The target is an MGMT family protein from Actinospica.

Target sequence: MTGSTSRPHVAPYVERVLALVRRIPPAKVMTYGDIAEFLEQGTARQVGAAMSGYGSTVPWWRVVNASGRLPENLRGEAAAHYLAEGTPFDLVGERVRLPRCRWDGSA

Starting minibinder sequence: NNDDEDDAYFESIIDKIVRQAIISKYDFKTGETISDEELEAEVDKFMKLFKKELKKAYKKAKKKKFSPIEIIKILIKLVKKFIKKL

This is the structural model for those sequences.
């Protein structure tokens, strides 16, 4: 059967994830599950993997888990971005206030 | 010029950090959202006590050429420390 694994076909799904993340406006966020649901492809885990591997070039702080959090080592840097963008977040709890900043994909 | 923009940046970012720290402290302590009037009063109190020290730390970090993100992390850490003294 055709082996296409040497081509950048991994890039199409990852590219779809990254392209969507680039569209998230300042002060808005999506969860990993929100992204999977919006794309109608993949799972929250697969979105997380794409972000972990390729997310450094996009506004990664705008993608959080269901609790509104990032991995602990990224939270300090993310807070700087939230302050700059006006993202509602809990500085002590180290999470965004999802009900106030969740983006639905609309322009 | 850059120095004026730098001072304006400090004023803007420290205002945001302090407000968020006070809001977080209030939410944790009381379970209630702080009113706008109480927030302004607490911000004013905090700034009178600690703003000079925060500005000194900012300028020191700038002189040491810390990145903007590292500077913000330093300021957040100091604000969290000072908020406990209120």
């Amino acid at each position: 059967m055709t082996g296409s694994t040497s081509r950048p076909h991994v890039a199409p799904y990852v590219e779809r994830v990254l392209a969507l993340v680039r569209r998230i406006p300042p002060a808005k966020v999506m969860t990993y599950g929100d992204i999977a649901e919006f794309l109608e492809q993949g799972t929250a885990r697969q979105v997380g993997a794409a972000m972990s591997g390729y997310g450094s070039t996009v506004p990664w702080w705008r993608v959080v888990n269901a609790s509104g959090r990032l991995p602990e080592n990224l939270r300090g840097e993310a807070a700087a971005h939230y302050l700059a963008e006006g993202t509602p977040f809990d500085l002590v709890g180290e999470r965004v206030r999802l009900p106030r900043c969740r983006w639905d994909g609309s322009a | 010029n850059n120095d004026d923009e730098d001072d304006a940046y400090f004023e803007s970012i420290i205002d945001k950090i302090v407000r968020q720290a006070i809001i977080s402290k209030y939410d944790f302590k009381t379970g209630e959202t702080i009113s706008d009037e109480e927030l302004e009063a607490e911000v004013d109190k905090f700034m009178k006590l600690f703003k000079k020290e925060l500005k000194k730390a900012y300028k020191k970090a700038k002189k040491k050429k810390f990145s903007p993100i590292e500077i913000i992390k330093i300021l957040i850490k100091l604000v969290k420390k000072f908020i406990k003294k209120l």

All structures here, and all verdicts on whether binding rises, falls or holds steady, are computed rather than measured.

The first candidate changes binder Lys16 to Phe in helix 1 and Ile72 to Arg in helix 3. The starting design has no reliable placement on the target, so its contacts are unknown. Does this pair raise predicted binding?

Result: It doesn't; it lowers it. The placement remains uncertain, and neither substitution can be blamed alone.

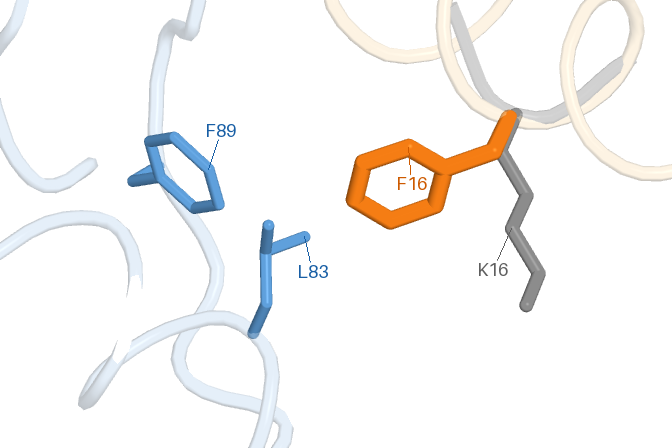
Lys16 to Phe near target Leu83 and Phe89, with the old binder laid onto the new pose, the old side chain gray, the new one orange and target residues blue. Throughout, dashed lines are the polar contacts of just the one model drawn; the discussion ignores those that don't recur across predictions.

Would Lys80 to Leu, which removes a charge from helix 3 of the starting binder, be a gain or a loss for predicted binding?

Result: Neither one. The model still cannot settle where the binder sits, and the start remains the working design.

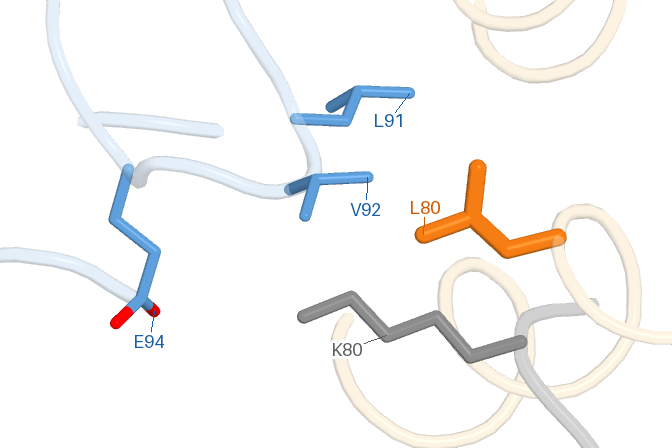
Lys80 to Leu, with target Leu91, Val92 and Glu94.

Is any binding benefit predicted from Lys16 to Gly, which strips a side chain from the binder's first helix?

Result: None. It's a predicted liability. Glycine may loosen the helix, though there is no dependable pose to explain the loss.

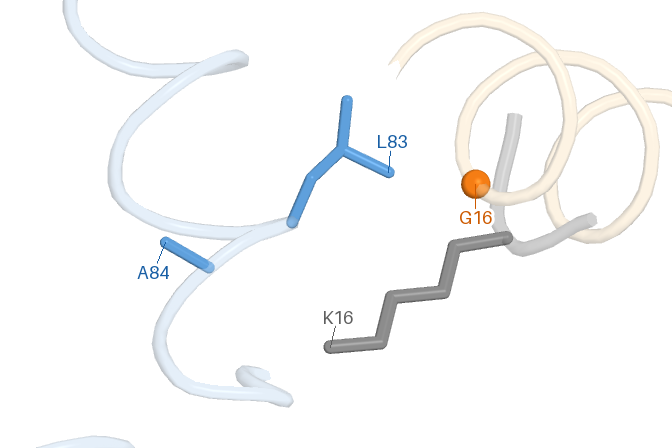
Lys16 to Gly, with target Leu83 and Ala84.

The next candidate combines Ile76 to Ala and Lys80 to Phe, both in binder helix 3 and without known contacts. What is your verdict for modelled binding: a help, a hindrance, or neither?

Result: A hindrance. No trustworthy pose emerges, and the two effects cannot be separated.

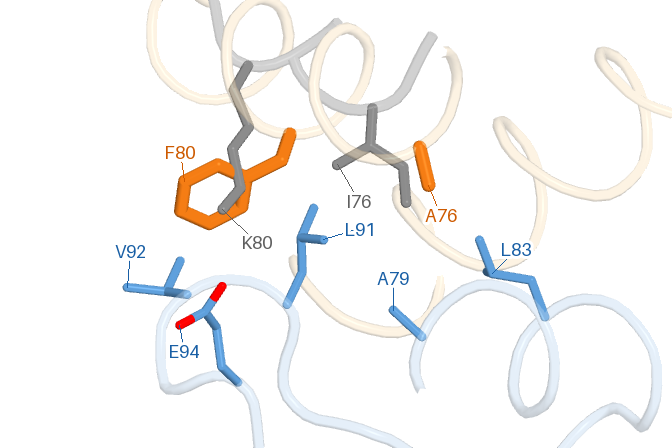
Lys80 to Phe and Ile76 to Ala, with target Ala79, Leu83, Leu91, Val92 and Glu94.

Ala21 to Gly removes a methyl group from helix 1 of the still unplaced binder. Does this variant gain or lose predicted affinity?

Result: Neither; predicted affinity is about the same. Gly21 grazes target Leu91, but the substitution is not carried forward.

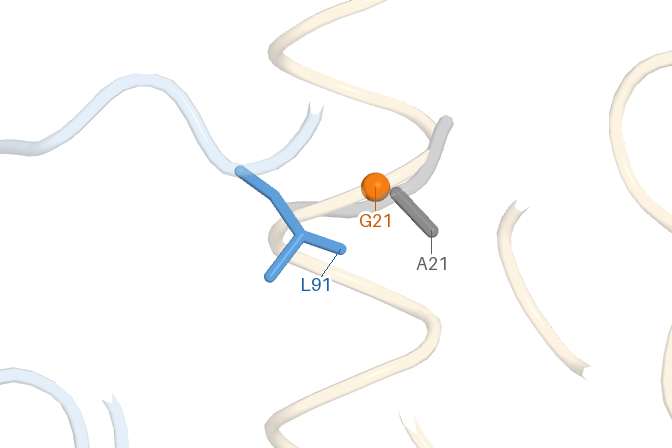
Ala21 to Gly, with target Leu91.

Now the starting binder takes Asp27 to Glu in helix 1 and Ile72 to Met in helix 3, again with no known contacts to go on. What is your call: keep, cut, or indifferent?

Result: Keep; predicted binding improves, and this becomes the working design. Glu27 forms a salt bridge with target Arg97, while Met72 rests against target Ala80 and Leu83. The longer acid may reach the arginine more easily, and flexible methionine may suit the nonpolar face of the target helix, but neither is tested alone.

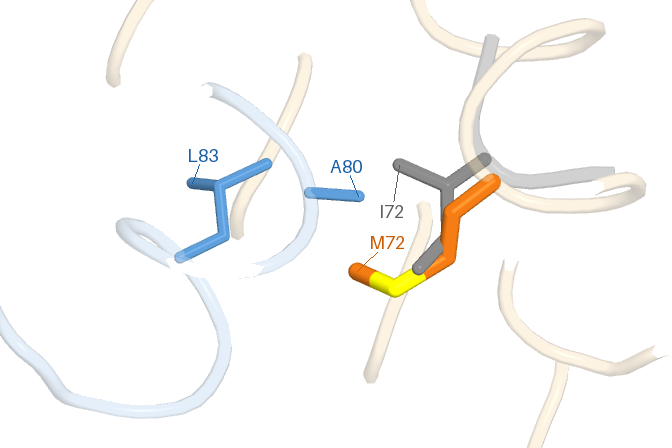
Ile72 to Met, with target Ala80 and Leu83.

In the working design, Ala21 of helix 1 lightly brushes target Leu91 and Val92. Does Ala21 to Asn raise predicted binding?

Result: It doesn't; it lowers it sharply, and the binder no longer has a reliable pose. Since glycine was tolerated in the starting design, the likely problem is fitting a larger, polar side chain beside these nonpolar residues.

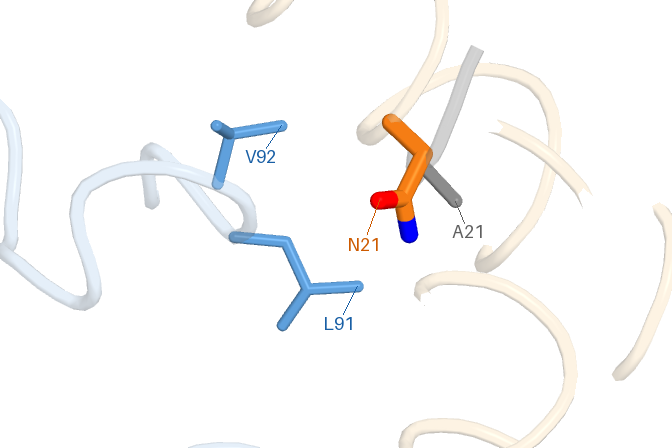
Ala21 to Asn, with target Leu91 and Val92.

In binder helix 1, Gln20 lies against target Leu91 and Lys25 grazes target Val92. In helix 3, Ile76 contacts target Ala79, Ala80 and Leu83. Would Gln20 to Tyr, Lys25 to Ala and Ile76 to Leu together be a gain or a loss for predicted binding?

Result: A loss. The placement becomes uncertain. A bulky ring at 20 or altered branching at 76 could upset the fit, but no single cause is isolated.

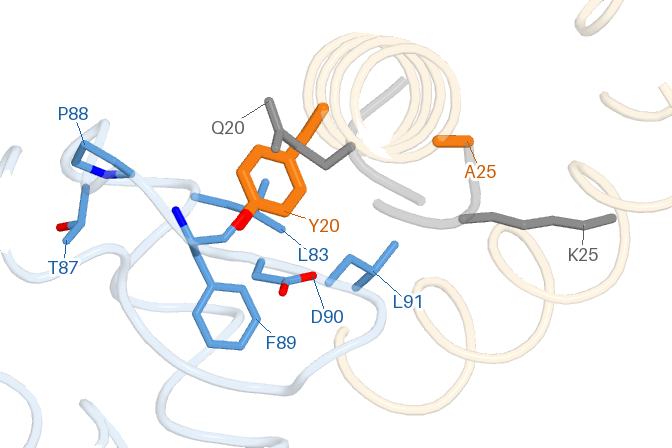
Gln20 to Tyr and Lys25 to Ala, with target Leu83 and the stretch from Thr87 to Leu91.

Binder Lys80, in helix 3, now makes a salt bridge with Glu94 in a target loop. Is any binding benefit predicted from Lys80 to Leu in this setting?

Result: None. It's a predicted liability. Leucine gives up the charge pair for a glancing contact with target Leu91. The same substitution was neutral earlier, perhaps because there was no settled salt bridge to lose.

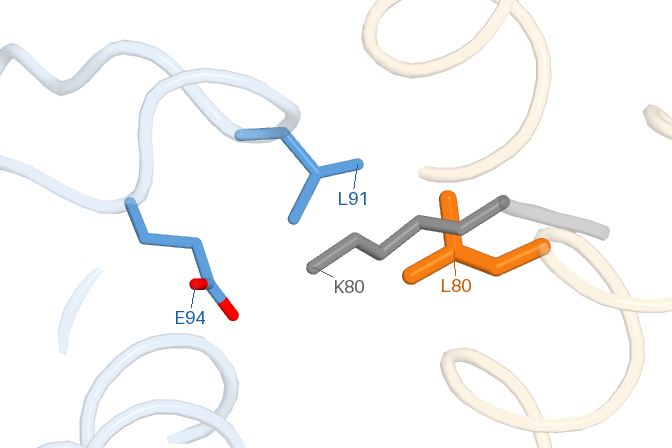
Lys80 to Leu, with target Leu91 and Glu94.

Lys25, in binder helix 1, only just reaches target Val92. Is Lys25 to Gln a help, a hindrance, or neither for modelled binding?

Result: A help, and Gln25 joins the working design. Its contact with Val92 is just as faint, so contacts do not explain the gain. A neutral side chain may be easier to accommodate beside valine than a charged one.

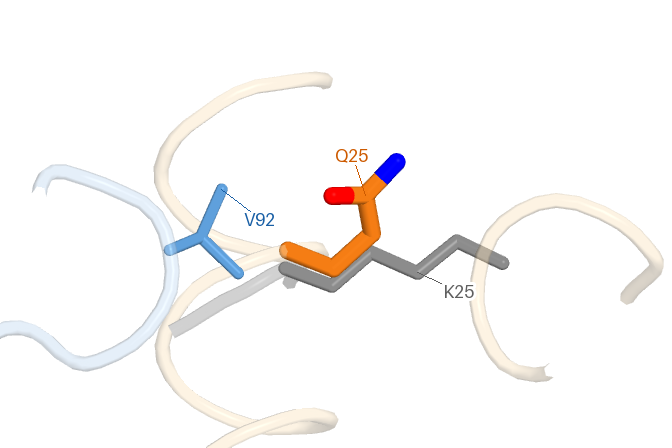
Lys25 to Gln, with target Val92.

Binder Glu27 in helix 1 pairs with target Arg97, and Ile76 in helix 3 leans on target Ala79 and Leu83. Does a variant with Glu27 to Arg and Ile76 to Leu gain or lose predicted affinity?

Result: It loses a great deal of predicted affinity. Arg27 lies against Arg97, putting two positive charges together, while Leu76 meets target Ala79, Ala80 and Leu91. Binder Ser24 picks up target Leu91, but binder Gln20, Ile69 and Lys73 lose their packing against target Leu91, Glu77 and Gly76, respectively. Repulsion is a plausible cause, although Leu76 may contribute.

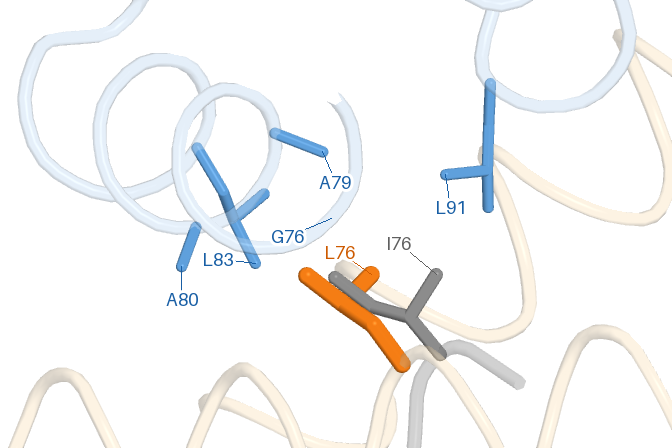
Ile76 to Leu, with target Gly76, Ala79, Ala80, Leu83 and Leu91.

Lys16, in binder helix 1, makes only marginal contact with target Leu83. What is your call on Lys16 to Gln: keep, cut, or indifferent?

Result: Cut; predicted binding worsens. Gln16 has the same marginal contact, which leaves the loss unexplained. Glycine also did worse here, so lysine may contribute through its charge or by supporting the helix.

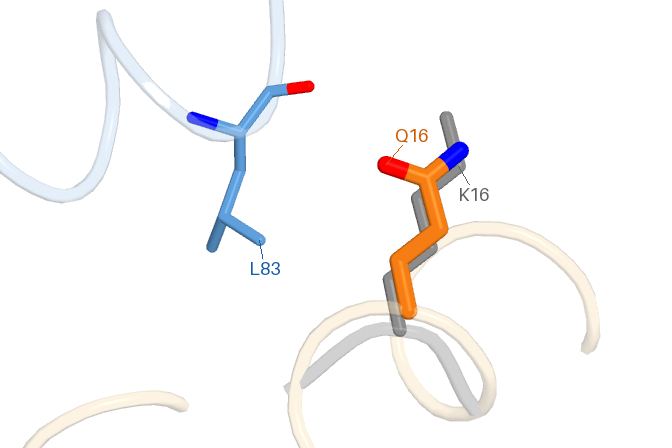
Lys16 to Gln, with target Leu83.

Ile69, in binder helix 3, sits against Glu77 on the target helix. Does Ile69 to Lys raise predicted binding?

Result: It doesn't; it lowers it greatly. That is despite a new salt bridge from Lys69 to Glu77, and new packing of binder Gln20 and Ser24 against target Leu83 and Leu91, respectively. Isoleucine's compact, nonpolar shape is probably worth more here than a charge pair, whose partners must shed water to meet.

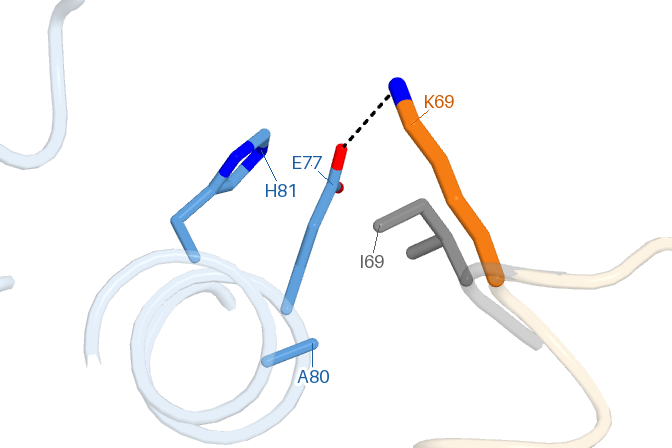
Ile69 to Lys, with target Glu77, Ala80 and His81.

Phe28, in binder helix 1, has no consistent contact with the target. Would Phe28 to His be a gain or a loss for predicted binding?

Result: A gain, and it is carried forward. His28 hydrogen bonds to target Asp90 and nestles against both Asp90 and Val92. The smaller, polar ring seems to suit this loop, offering the acid a partner that phenylalanine cannot.

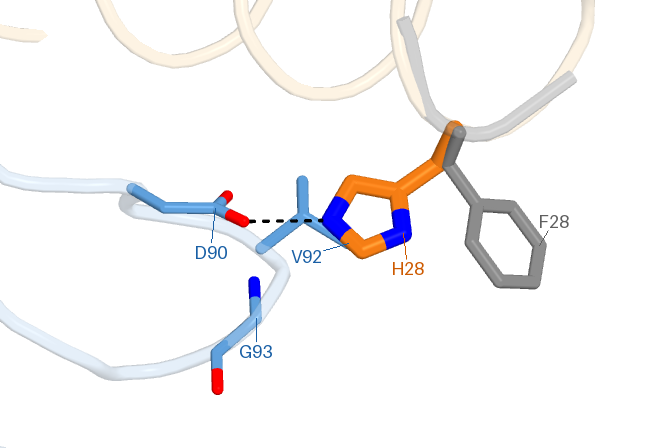
Phe28 to His, with target Asp90, Val92 and Gly93.

The next candidate changes binder His28 to Leu, at that contact with target Asp90 and Val92. It adds Ala41 to Lys in helix 2 and Glu70 to Lys in helix 3, where neither old residue steadily touches the target. Is any binding benefit predicted?

Result: None. It's a large predicted liability. Leu28 loses the hydrogen bond and merely skims Val92, and neither lysine finds a target partner. Losing the Asp90 contact probably matters, though the added positive charge could also hurt.

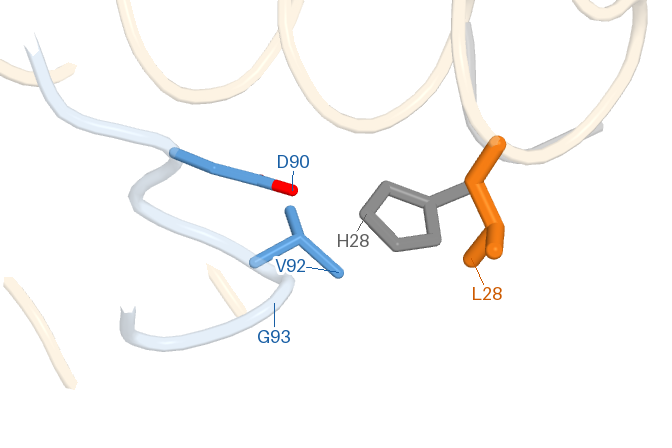
His28 to Leu, with target Asp90, Val92 and Gly93.

In binder helix 1, Gln20 rests on target Leu91 and Lys29 has no regular target partner. In helix 3, Lys73 lies against target Gly76 and Glu77. Are Gln20 to Ala, Lys29 to Asp and Lys73 to Ala together a help, a hindrance, or neither for modelled binding?

Result: A help, and all three enter the working design. Ala20 brushes target Leu83 and Leu91, Ala73 brushes target Gly76, Glu77 and Ala80, and Asp29 makes no lasting contact. New packing appears elsewhere: binder Ile17 with target Leu83, Gln25 with target Val92, and Ile76 with target Leu91. Shorter side chains may let the helices settle closer, but the credit belongs to the set.

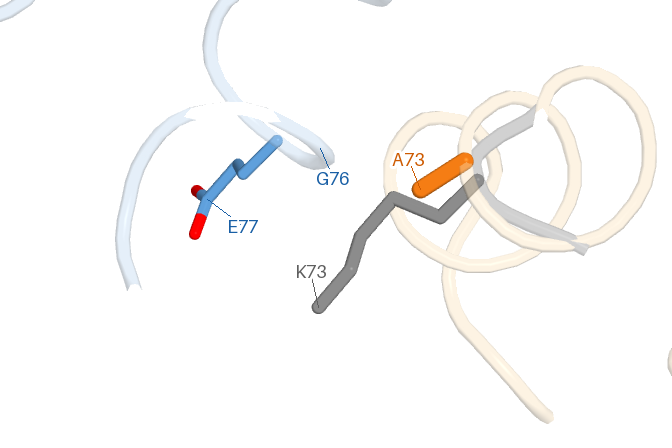
Lys73 to Ala, with target Gly76 and Glu77.

Lys65 lies in a binder loop and does not engage the target. Does the Lys65 to Gly variant gain or lose predicted affinity?

Result: Neither; predicted affinity is essentially unchanged. Glycine also stays off the interface, which probably explains why. The working design keeps its lysine.

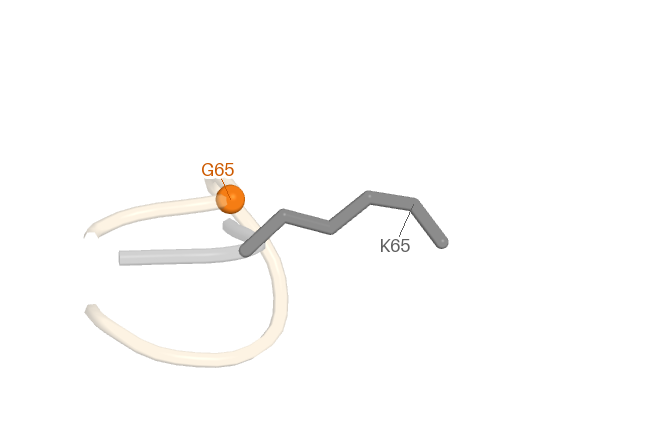
Lys65 to Gly, with no target residue near enough to draw.

Neighbouring Lys64, in binder helix 2, likewise lacks a steady target contact. What is your call on Lys64 to Ala: keep, cut, or indifferent?

Result: Indifferent; predicted binding is flat, and the substitution is not adopted. Alanine gains no contact and presumably serves the helix about as well.

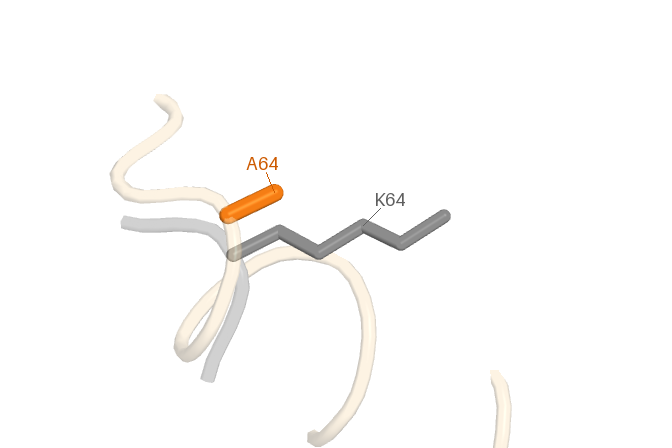
Lys64 to Ala, with no target residue close enough to show.

Ile17, in binder helix 1, presses against target Leu83. Does Ile17 to Val raise predicted binding?

Result: It doesn't; predicted binding is flat. Val17 still packs against Leu83, suggesting that this contact can spare one carbon. Ile17 stays.

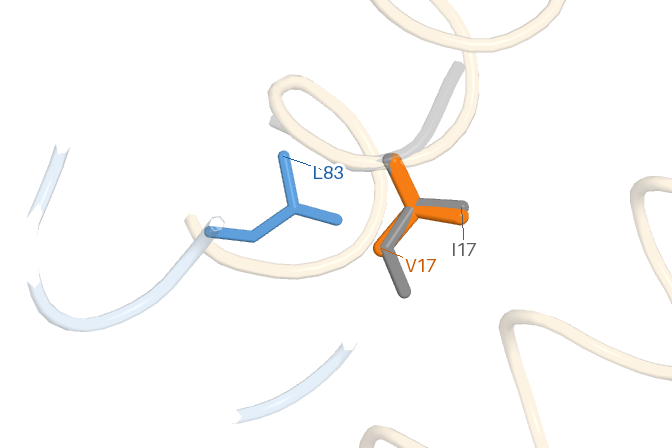
Ile17 to Val, with target Leu83.

The best design overall carries Gln20 to Ala, Lys25 to Gln, Asp27 to Glu, Phe28 to His, Lys29 to Asp, Ile72 to Met and Lys73 to Ala. It is predicted to bind far better than the start, and its interface is modelled with confidence.

Final sequence: NNDDEDDAYFESIIDKIVRAAIISQYEHDTGETISDEELEAEVDKFMKLFKKELKKAYKKAKKKKFSPIEIMAILIKLVKKFIKKL

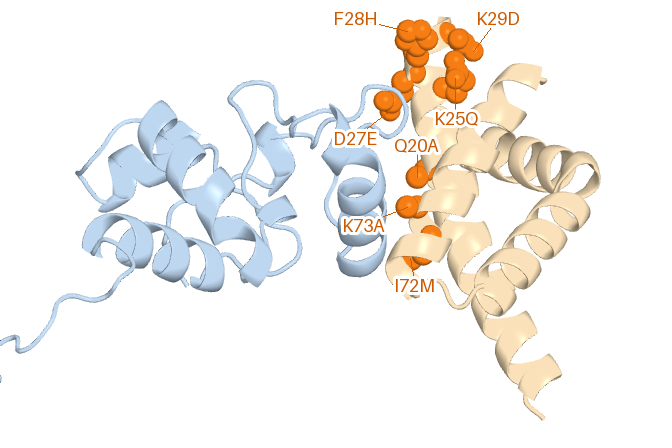
The whole final complex, with the target pale blue, the binder pale orange and side chains that differ from the start shown as orange spheres.

The predictions favor a binder that lays nonpolar side chains across the target helix and nearby Leu91. From binder helix 3, Ile69 covers target Glu77, Ala80 and His81; Met72 covers target Ala80 and Leu83; and Ile76 spans target Ala79, Ala80, Leu83 and Leu91. From helix 1, either isoleucine or valine at 17 serves against target Leu83.

Along the target loop, they favor matched charges and polar partners. Binder Glu27 pairs with target Arg97, and binder Lys80 pairs with target Glu94 while lying against Leu91. Binder Ser24 hydrogen bonds to target Asp90 and the Val92 backbone and packs against Leu91 and Val92, while binder Gln25 also rests on Val92. Histidine is preferred at binder position 28, although the Asp90 bond seen on its introduction is not among the final model's main contacts. Small residues appear to suit binder positions 20, 21 and 73, with the evidence for 20 and 73 coming from combined substitutions.

The predictions argue against asparagine at binder position 21, lysine at 69 even with its salt bridge, leucine at 80 once the Glu94 pair exists, and replacing Lys16. Arginine at 27, leucine at 28 and replacements for Ile76 also look unfavorable, though each is seen only alongside other substitutions.